Client: Which surface does this minibinder cover? The target is a USP domain-containing protein from Euteleostomi, possibly a single domain of it.

Target: DACTSKSCITHQKFAMALYEQSVCRSCGASSDPLPFTELVHYVSTTALCQQVLEKRDERFGELLQAASTVGDLRNCPSNCGQRIKIRRVLMNSPEIVTIGFVWDSEQSDLTEDVIRSLGPHLNLSGLFYRVTDERAKKSELLLVGMICYSSRHYCAFTYHTKSSKWVFFDDATVKEVRLDFRVI

Starting binder: VKVKTRKEVIDIRHEAELEELLEWIKEQKKKNGDDDDDDDVGITIILTPDYNADDDELVKVIQ

A model of the two together, with the target as the first chain:
């Protein structure tokens, strides 16, 4: 069922309370802040892979932030003629951060490129222009799960912190696996 | 793992270990026979602050 705006458990654990605002550096005008909520933070795979090629030594979170802002240009709020980037600010400290990938390349299959770009952790403060919650500012996020599907079948990988091991699940199988990620 | 500089760290790879995911994707496409109709791949990653990594709760979310 649809989630109401009351204090549901899904919103308490997953919701990213954000606002976006543009500020023109040329004339000083700013838009009114526009609040919104994300449960899943979506990233273009074309944009991500382009950032990986251009910035080989950047951390995964910084590549994600750069990929998220590609093409986010708006007219200056006062219509001074400038096109400016939108700023997104995180206002809370979600307990679980979920990132989905948008497969928008028509030219090629970027699946392997995206998988190989994954890192084992990232700073929450690196995903957005600004993070205002004091706890969230200091948060280093650990990759603890991946949900994957292909051709109508699902699998999942989960990281078990006590044993430092990954466990794989699909329709018929549960098995222990080892996943190594790039280290930066 | 020994880290010297950022560039040297980037050169360290065990890409074969992610091959399980890549092989699983290939197997799903092969099982369905013709993959022209269903090219969709979906990947969603889940991250949590390391002070809040609860294995039991993560399993519930994925299930």
């Amino acid at each position: 069922d649809a989630c109401t705006s009351k204090s549901c458990i899904t919103h308490q654990k997953f919701a990213m309370a954000l606002y976006e605002q543009s500020v023109c550096r040329s004339c000083g005008a700013s838009s009114d802040p526009l609040p919104f909520t994300e449960l899943v933070h979506y990233v273009s795979t074309t944009a991500l892979c382009q950032q990986v090629l251009e910035k080989r030594d950047e951390r995964f979170g910084e590549l994600l932030q750069a990929a998220s802002t590609v093409g986010d240009l708006r007219n200056c709020p006062s219509n001074c003629g400038q096109r400016i980037k939108i700023r997104r600010v995180l206002m809370n400290s979600p307990e679980i951060v979920t990132i989905g990938f948008v497969w928008d390349s028509e030219q090629s299959d970027l699946t392997e490129d995206v998988i190989r770009s994954l890192g084992p952790h990232l700073n929450l403060s690196g995903l957005f222009y600004r993070v205002t919650d004091e706890r969230a500012k200091k948060s280093e996020l650990l990759l603890v799960g991946m949900i994957c599907y292909s051709s109508r079948h699902y699998c999942a990988f989960t990281y078990h912190t006590k044993s430092s091991k990954w466990v794989f699940f699909d329709d018929a199988t549960v098995k222990e696996v080892r996943l190594d990620f790039r280290v930066i | 793992v020994k880290v010297k500089t950022r560039k040297e760290v980037i050169d360290i790879r065990h890409e074969a270990e992610l091959e399980e995911l890549l092989e699983w994707i290939k197997e799903q496409k092969k099982k369905n026979g013709d993959d022209d109709d269903d090219d969709d791949v979906g990947i969603t990653i889940i991250l949590t602050p390391d002070y809040n990594a609860d294995d039991d709760e993560l399993v519930k979310v994925i299930q």

Consultant: It covers a largely hydrophobic stretch of target strands and a neighboring helix. The binder's second strand pairs with target strands on both sides, while its helix lies across nonpolar and charged side chains. Every structure and outcome here is computed, with nothing measured.

Client: How does the binder fare with Q28→Y + T48→M + D50→R?

Consultant: The prediction is essentially unchanged, so the start remains the incumbent. On the helix, Y28 trades target S150 for Y154 and C155. Strand residue M48 reaches target I96, and loop residue R50 turns a like-charge encounter with target E140 into a salt bridge. The pose shifts, and contacts lost elsewhere may offset these.

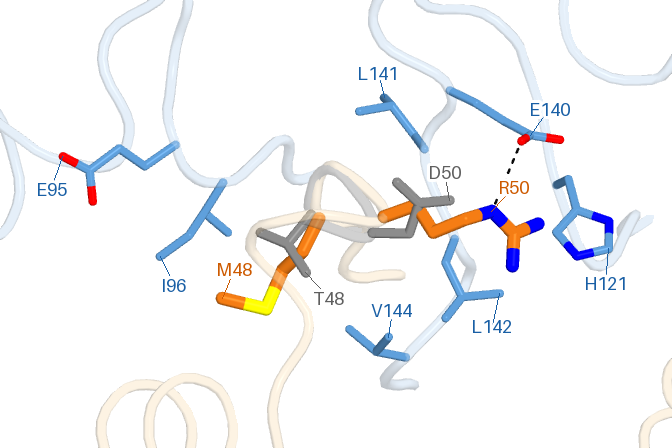
T48→M + D50→R near target I96, E140 and V144, with old side chains gray, new ones orange and target residues blue. Throughout, dashed lines are the polar contacts of just the one model drawn; the discussion ignores those that don't recur across predictions.

Client: And P49→K?

Consultant: It comes out about level and is not kept. Proline ends the second strand against target L141. The mutant cannot be placed reliably, so the lysine's contacts are unknown.

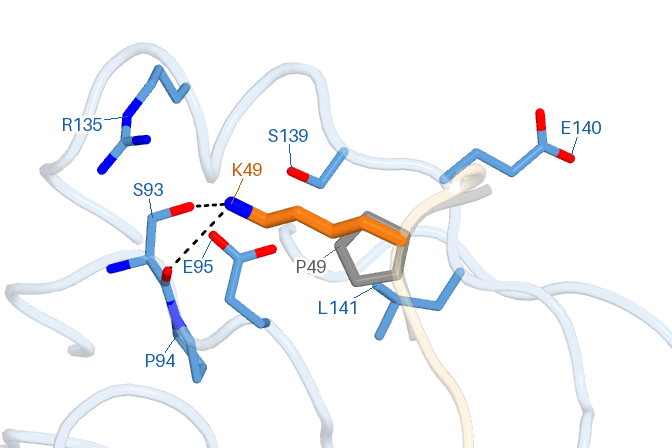
P49→K near target E95, E140 and L141.

Client: What about L21→M + T44→Q + T48→V?

Consultant: A large predicted gain makes this the incumbent. Flexible M21 on the helix exchanges target I115 for M146 and C155. On the strand, Q44 adds target T98 and V48 adds I96, both keeping their backbone pairing. The pose shifts, bringing binder I10 against target P120, H121 and L142. Better nonpolar fit is plausible, but no single edit can take the credit.

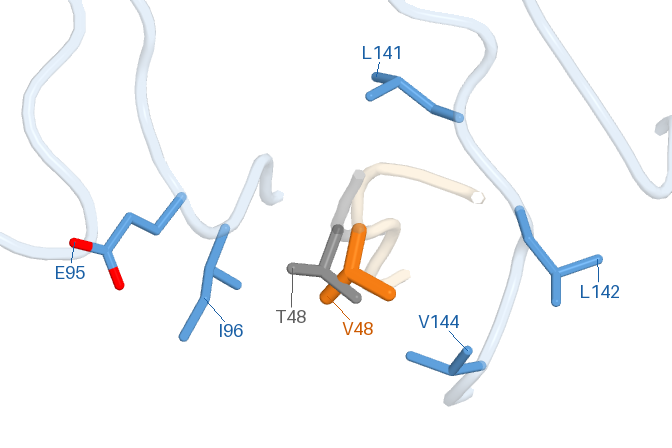
T48→V near target I96, L142 and V144.

Client: What does I45→M do?

Consultant: It ties in the prediction, and isoleucine stays. Both side chains reach from the strand to target F60, F101, L118 and L143, though methionine loses packing against I99. This pocket seems to tolerate another sizable hydrophobic residue.

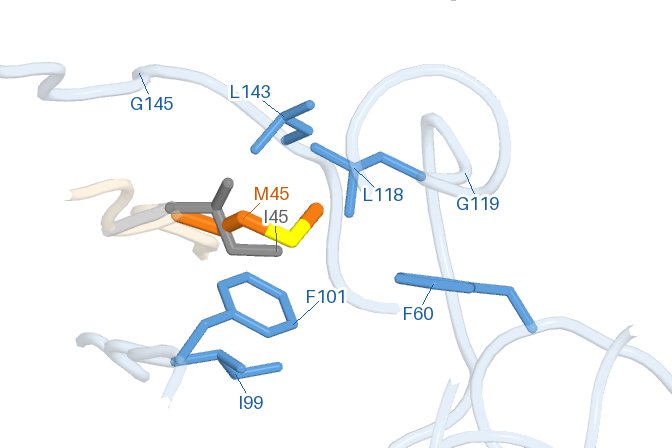
I45→M among target F60, I99, F101 and L143.

Client: And D11→F + E20→I + I43→V?

Consultant: This mutant comes out far behind in the prediction. On the helix, F11 leans more on target P120, and I20 retains F157. The shorter strand residue V43 loses packing against target F101 and I115, and the pose moves. An underfilled pocket may contribute, although the edits are not separated.

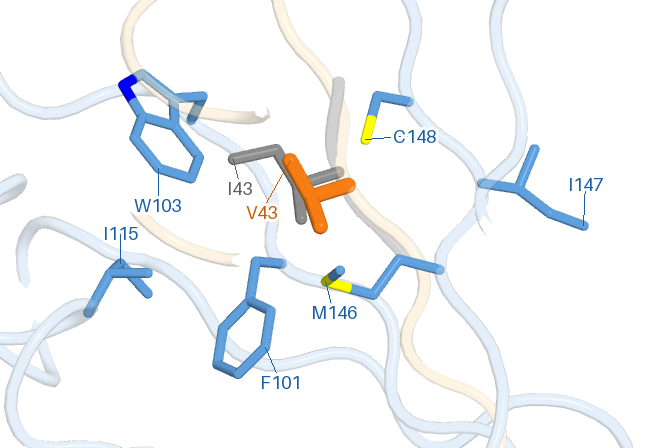
I43→V near target F101, W103 and I115.

Client: How about K29→P + I45→A + L47→D?

Consultant: The predicted loss is large, with no dependable pose. In the incumbent, K29 pairs with target D109, I45 fills its pocket, and L47 nestles among target I99, L122 and L143. Proline could disrupt the helix, alanine leave a cavity, and aspartate bury a charge.

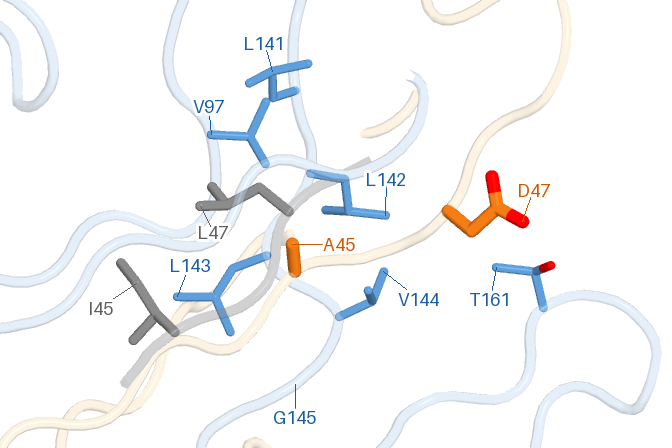
I45→A + L47→D laid onto the incumbent's pose, near target V97, L141 and L143.

Client: What happens with Y51→E + E57→P?

Consultant: The prediction hardly moves, and the incumbent stands. These loop positions give up a glancing contact with target R135 and packing against V183, respectively, suggesting that neither matters much.

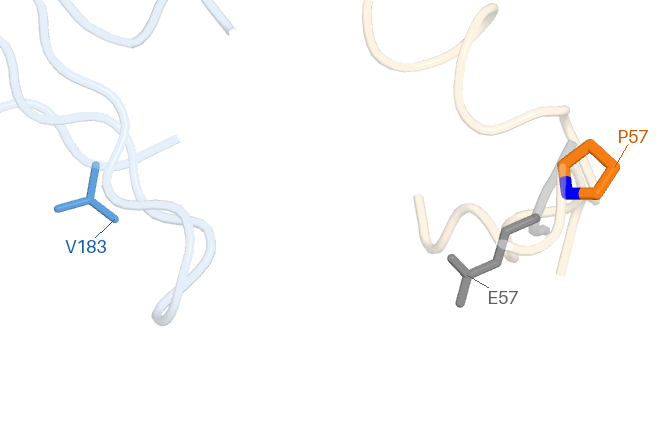
E57→P near target V183.

Client: And V9→I + D50→E?

Consultant: That brings a large predicted loss and an uncertain pose. Helix residue V9 ordinarily rests on target F181, while D50 hydrogen-bonds to target H121. Each edit adds just one carbon, and the contacts do not explain so steep a drop.

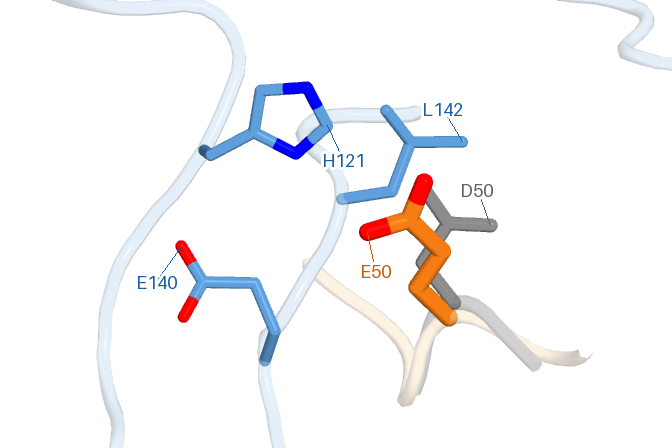
D50→E near target H121, E140 and L142.

Client: What of E19→Q + D50→Q + Y51→R?

Consultant: It falls far behind in the prediction. Neutral Q19 forfeits the helix's salt bridge to target R116, Q50 loses the hydrogen bond to target H121, and R51 finds no stable partner. The pose also shifts, pulling binder I10 off its patch. Losing the charge pair may be part of the cost.

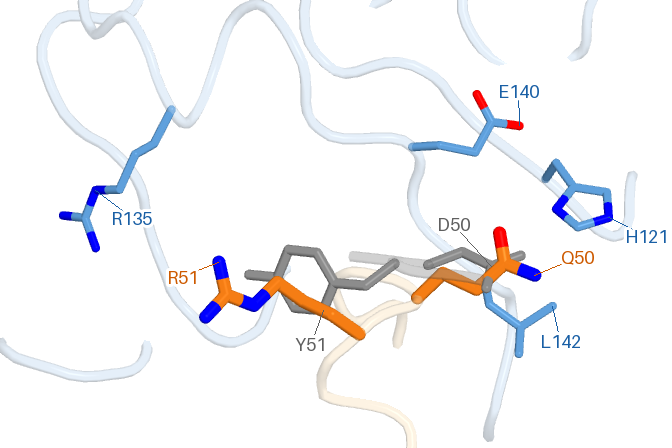
D50→Q + Y51→R near target H121, R135 and E140.

Client: How does E19→Y + L47→F compare?

Consultant: It shows a large predicted loss, without a trustworthy pose. Tyrosine cannot form the salt bridge to target R116, and phenylalanine may crowd the pocket that leucine occupies. Either could be responsible.

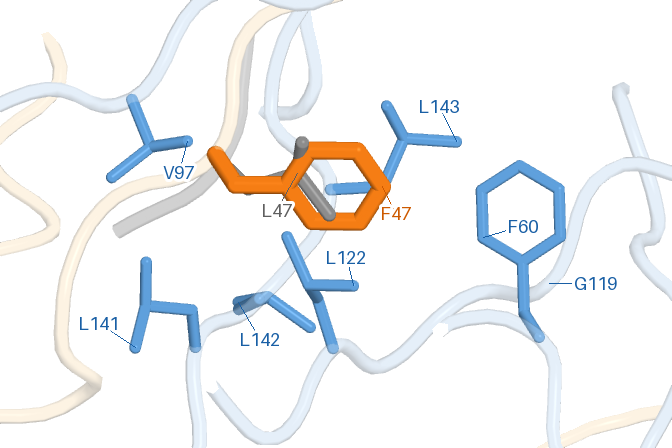
L47→F among target V97, L122, L141 and L143.

Client: And H14→T + P49→Q?

Consultant: The prediction puts it far behind and leaves its placement unclear. The incumbent's H14 lies along target L118, G119 and P120, hydrogen-bonding to the L118 backbone, while P49 touches target L141. Since lysine at 49 ties on the starting design, suspicion leans toward the helix's lost histidine, though only tentatively.

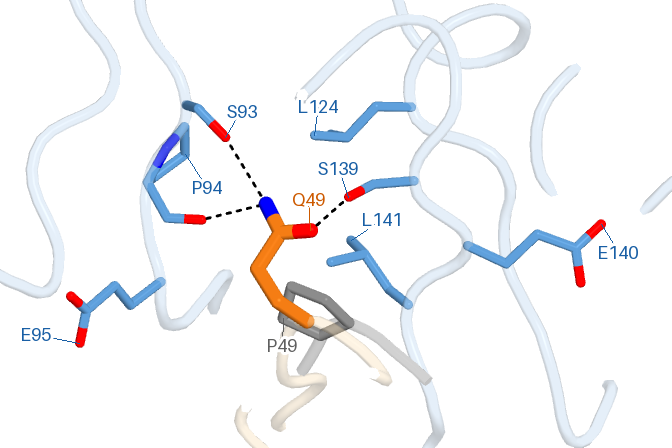
P49→Q near target P94, E95 and L141.

Client: What comes of R13→Y + D50→L + Q63→M?

Consultant: A predicted draw, so none is kept. On the helix, Y13 swaps target W166 and F181 for L179, and terminal M63 grazes target D180. L50 loses the bond to target H121 but retains backbone pairing with E140, so aspartate appears dispensable in this combination.

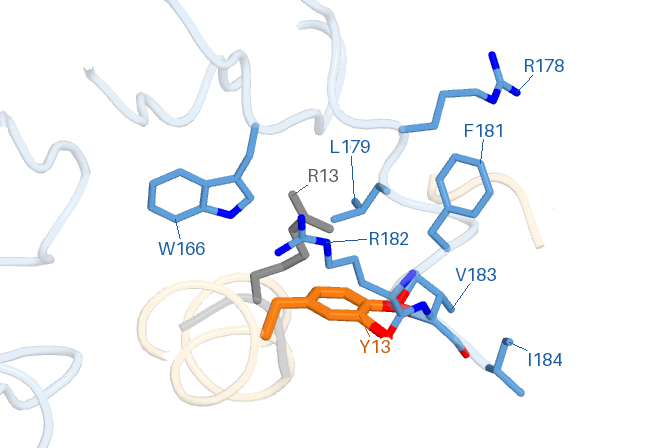
R13→Y near target W166, L179 and F181.

Client: And R13→L alone?

Consultant: It comes out ahead in the prediction and becomes the incumbent. Leucine keeps target F181 and trades packing against W166 for Y159 and S164. A compact, uncharged side chain probably suits this aromatic patch better than arginine.

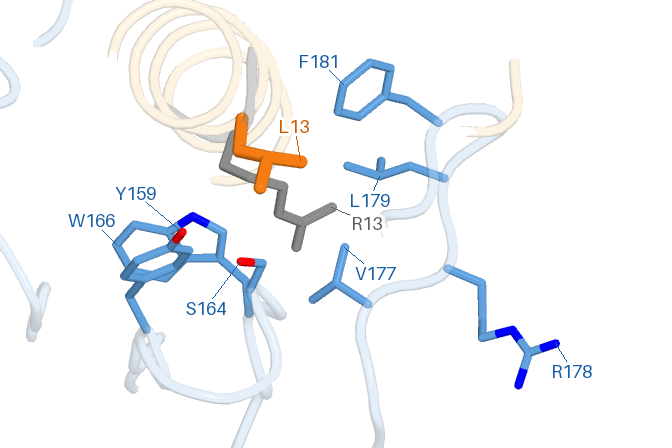
R13→L near target Y159, S164 and F181.

Client: What does K60→R do?

Consultant: It gives a predicted loss. On the third strand, lysine lies against target I184 and pairs with its backbone, whereas arginine only brushes it. Preserving the charge apparently does not preserve the geometry.

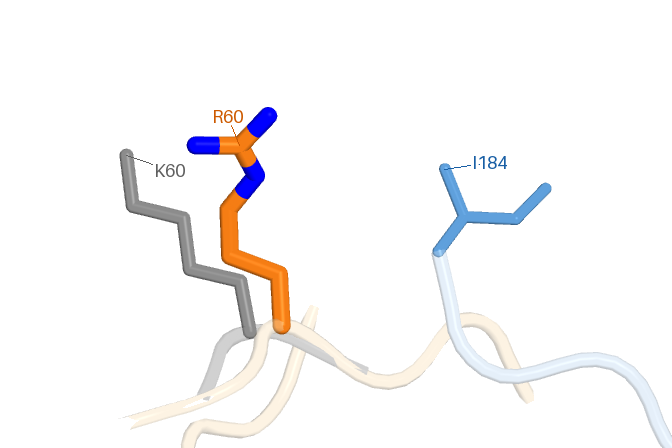
K60→R beside target I184.

Client: How about E19→A + D50→M?

Consultant: The mutant trails by a wide margin in the prediction. Alanine drops the salt bridge to target R116, and M50 loses target H121 while holding E140 and L142. Given the earlier tolerance of L50, losing E19 is the likelier cause, but it is not isolated.

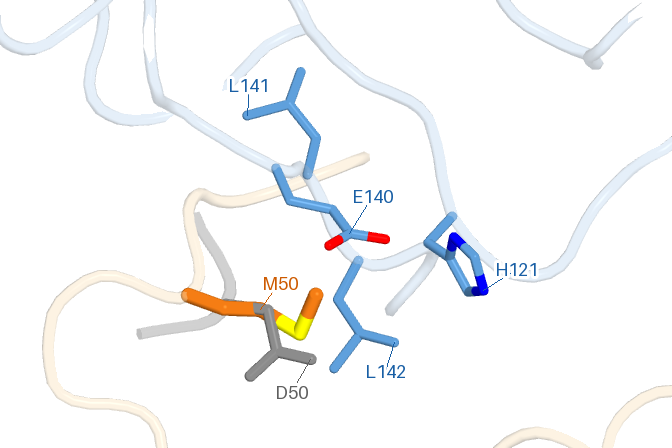
D50→M near target H121, E140 and L142.

Client: And E17→A + Q28→R?

Consultant: This is a predicted gain, and both helix edits are kept. Glutamate at 17 sits against target M146, F157, W166 and V177; alanine touches only W166, perhaps sparing the cost of burying a charge. R28 keeps target S150 and adds H153, while binder E20 gains a salt bridge to target K175. Either edit could account for the improvement.

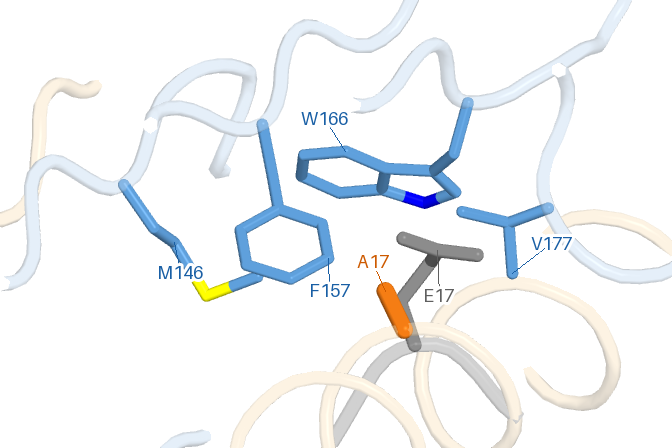
E17→A near target M146, F157, W166 and V177.

Client: Which design is best overall?

Consultant: The one carrying R13→L + E17→A + L21→M + Q28→R + T44→Q + T48→V. It comes out far ahead of the start in the prediction, with a confidently modelled interface.

Final binder: VKVKTRKEVIDILHEAALEEMLEWIKERKKKNGDDDDDDDVGIQIILVPDYNADDDELVKVIQ

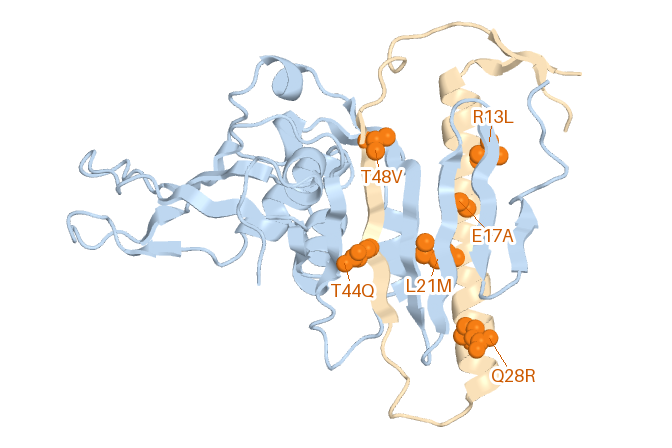
The final complex, with the target pale blue, the binder pale orange and side chains that differ from the start as orange spheres.

Client: So what does this target want from a binder?

Consultant: The predictions favor a backbone-paired strand with substantial aliphatic side chains at binder positions 43, 45 and 47, with methionine tolerated at 45. Along the helix, they favor leucine at 13 against the target's aromatic patch. M21, Q44 and V48 are favored as a group, and A17 and R28 as a pair. Binder W24 lies broadly across target C148, Y154 and F168, although no edit tests it.

Around that core, the favored designs keep binder E19 paired with target R116, H14 bonded to the target's L118 backbone, and K60 against target I184. Loop positions 51 and 57 look permissive, while the evidence at 50 is mixed. The predictions argue against shrinking the strand's hydrophobic anchors, putting charge or an aromatic ring at 47, placing proline in the helix, or removing the acid at 19, though each of those warnings rests on combined edits.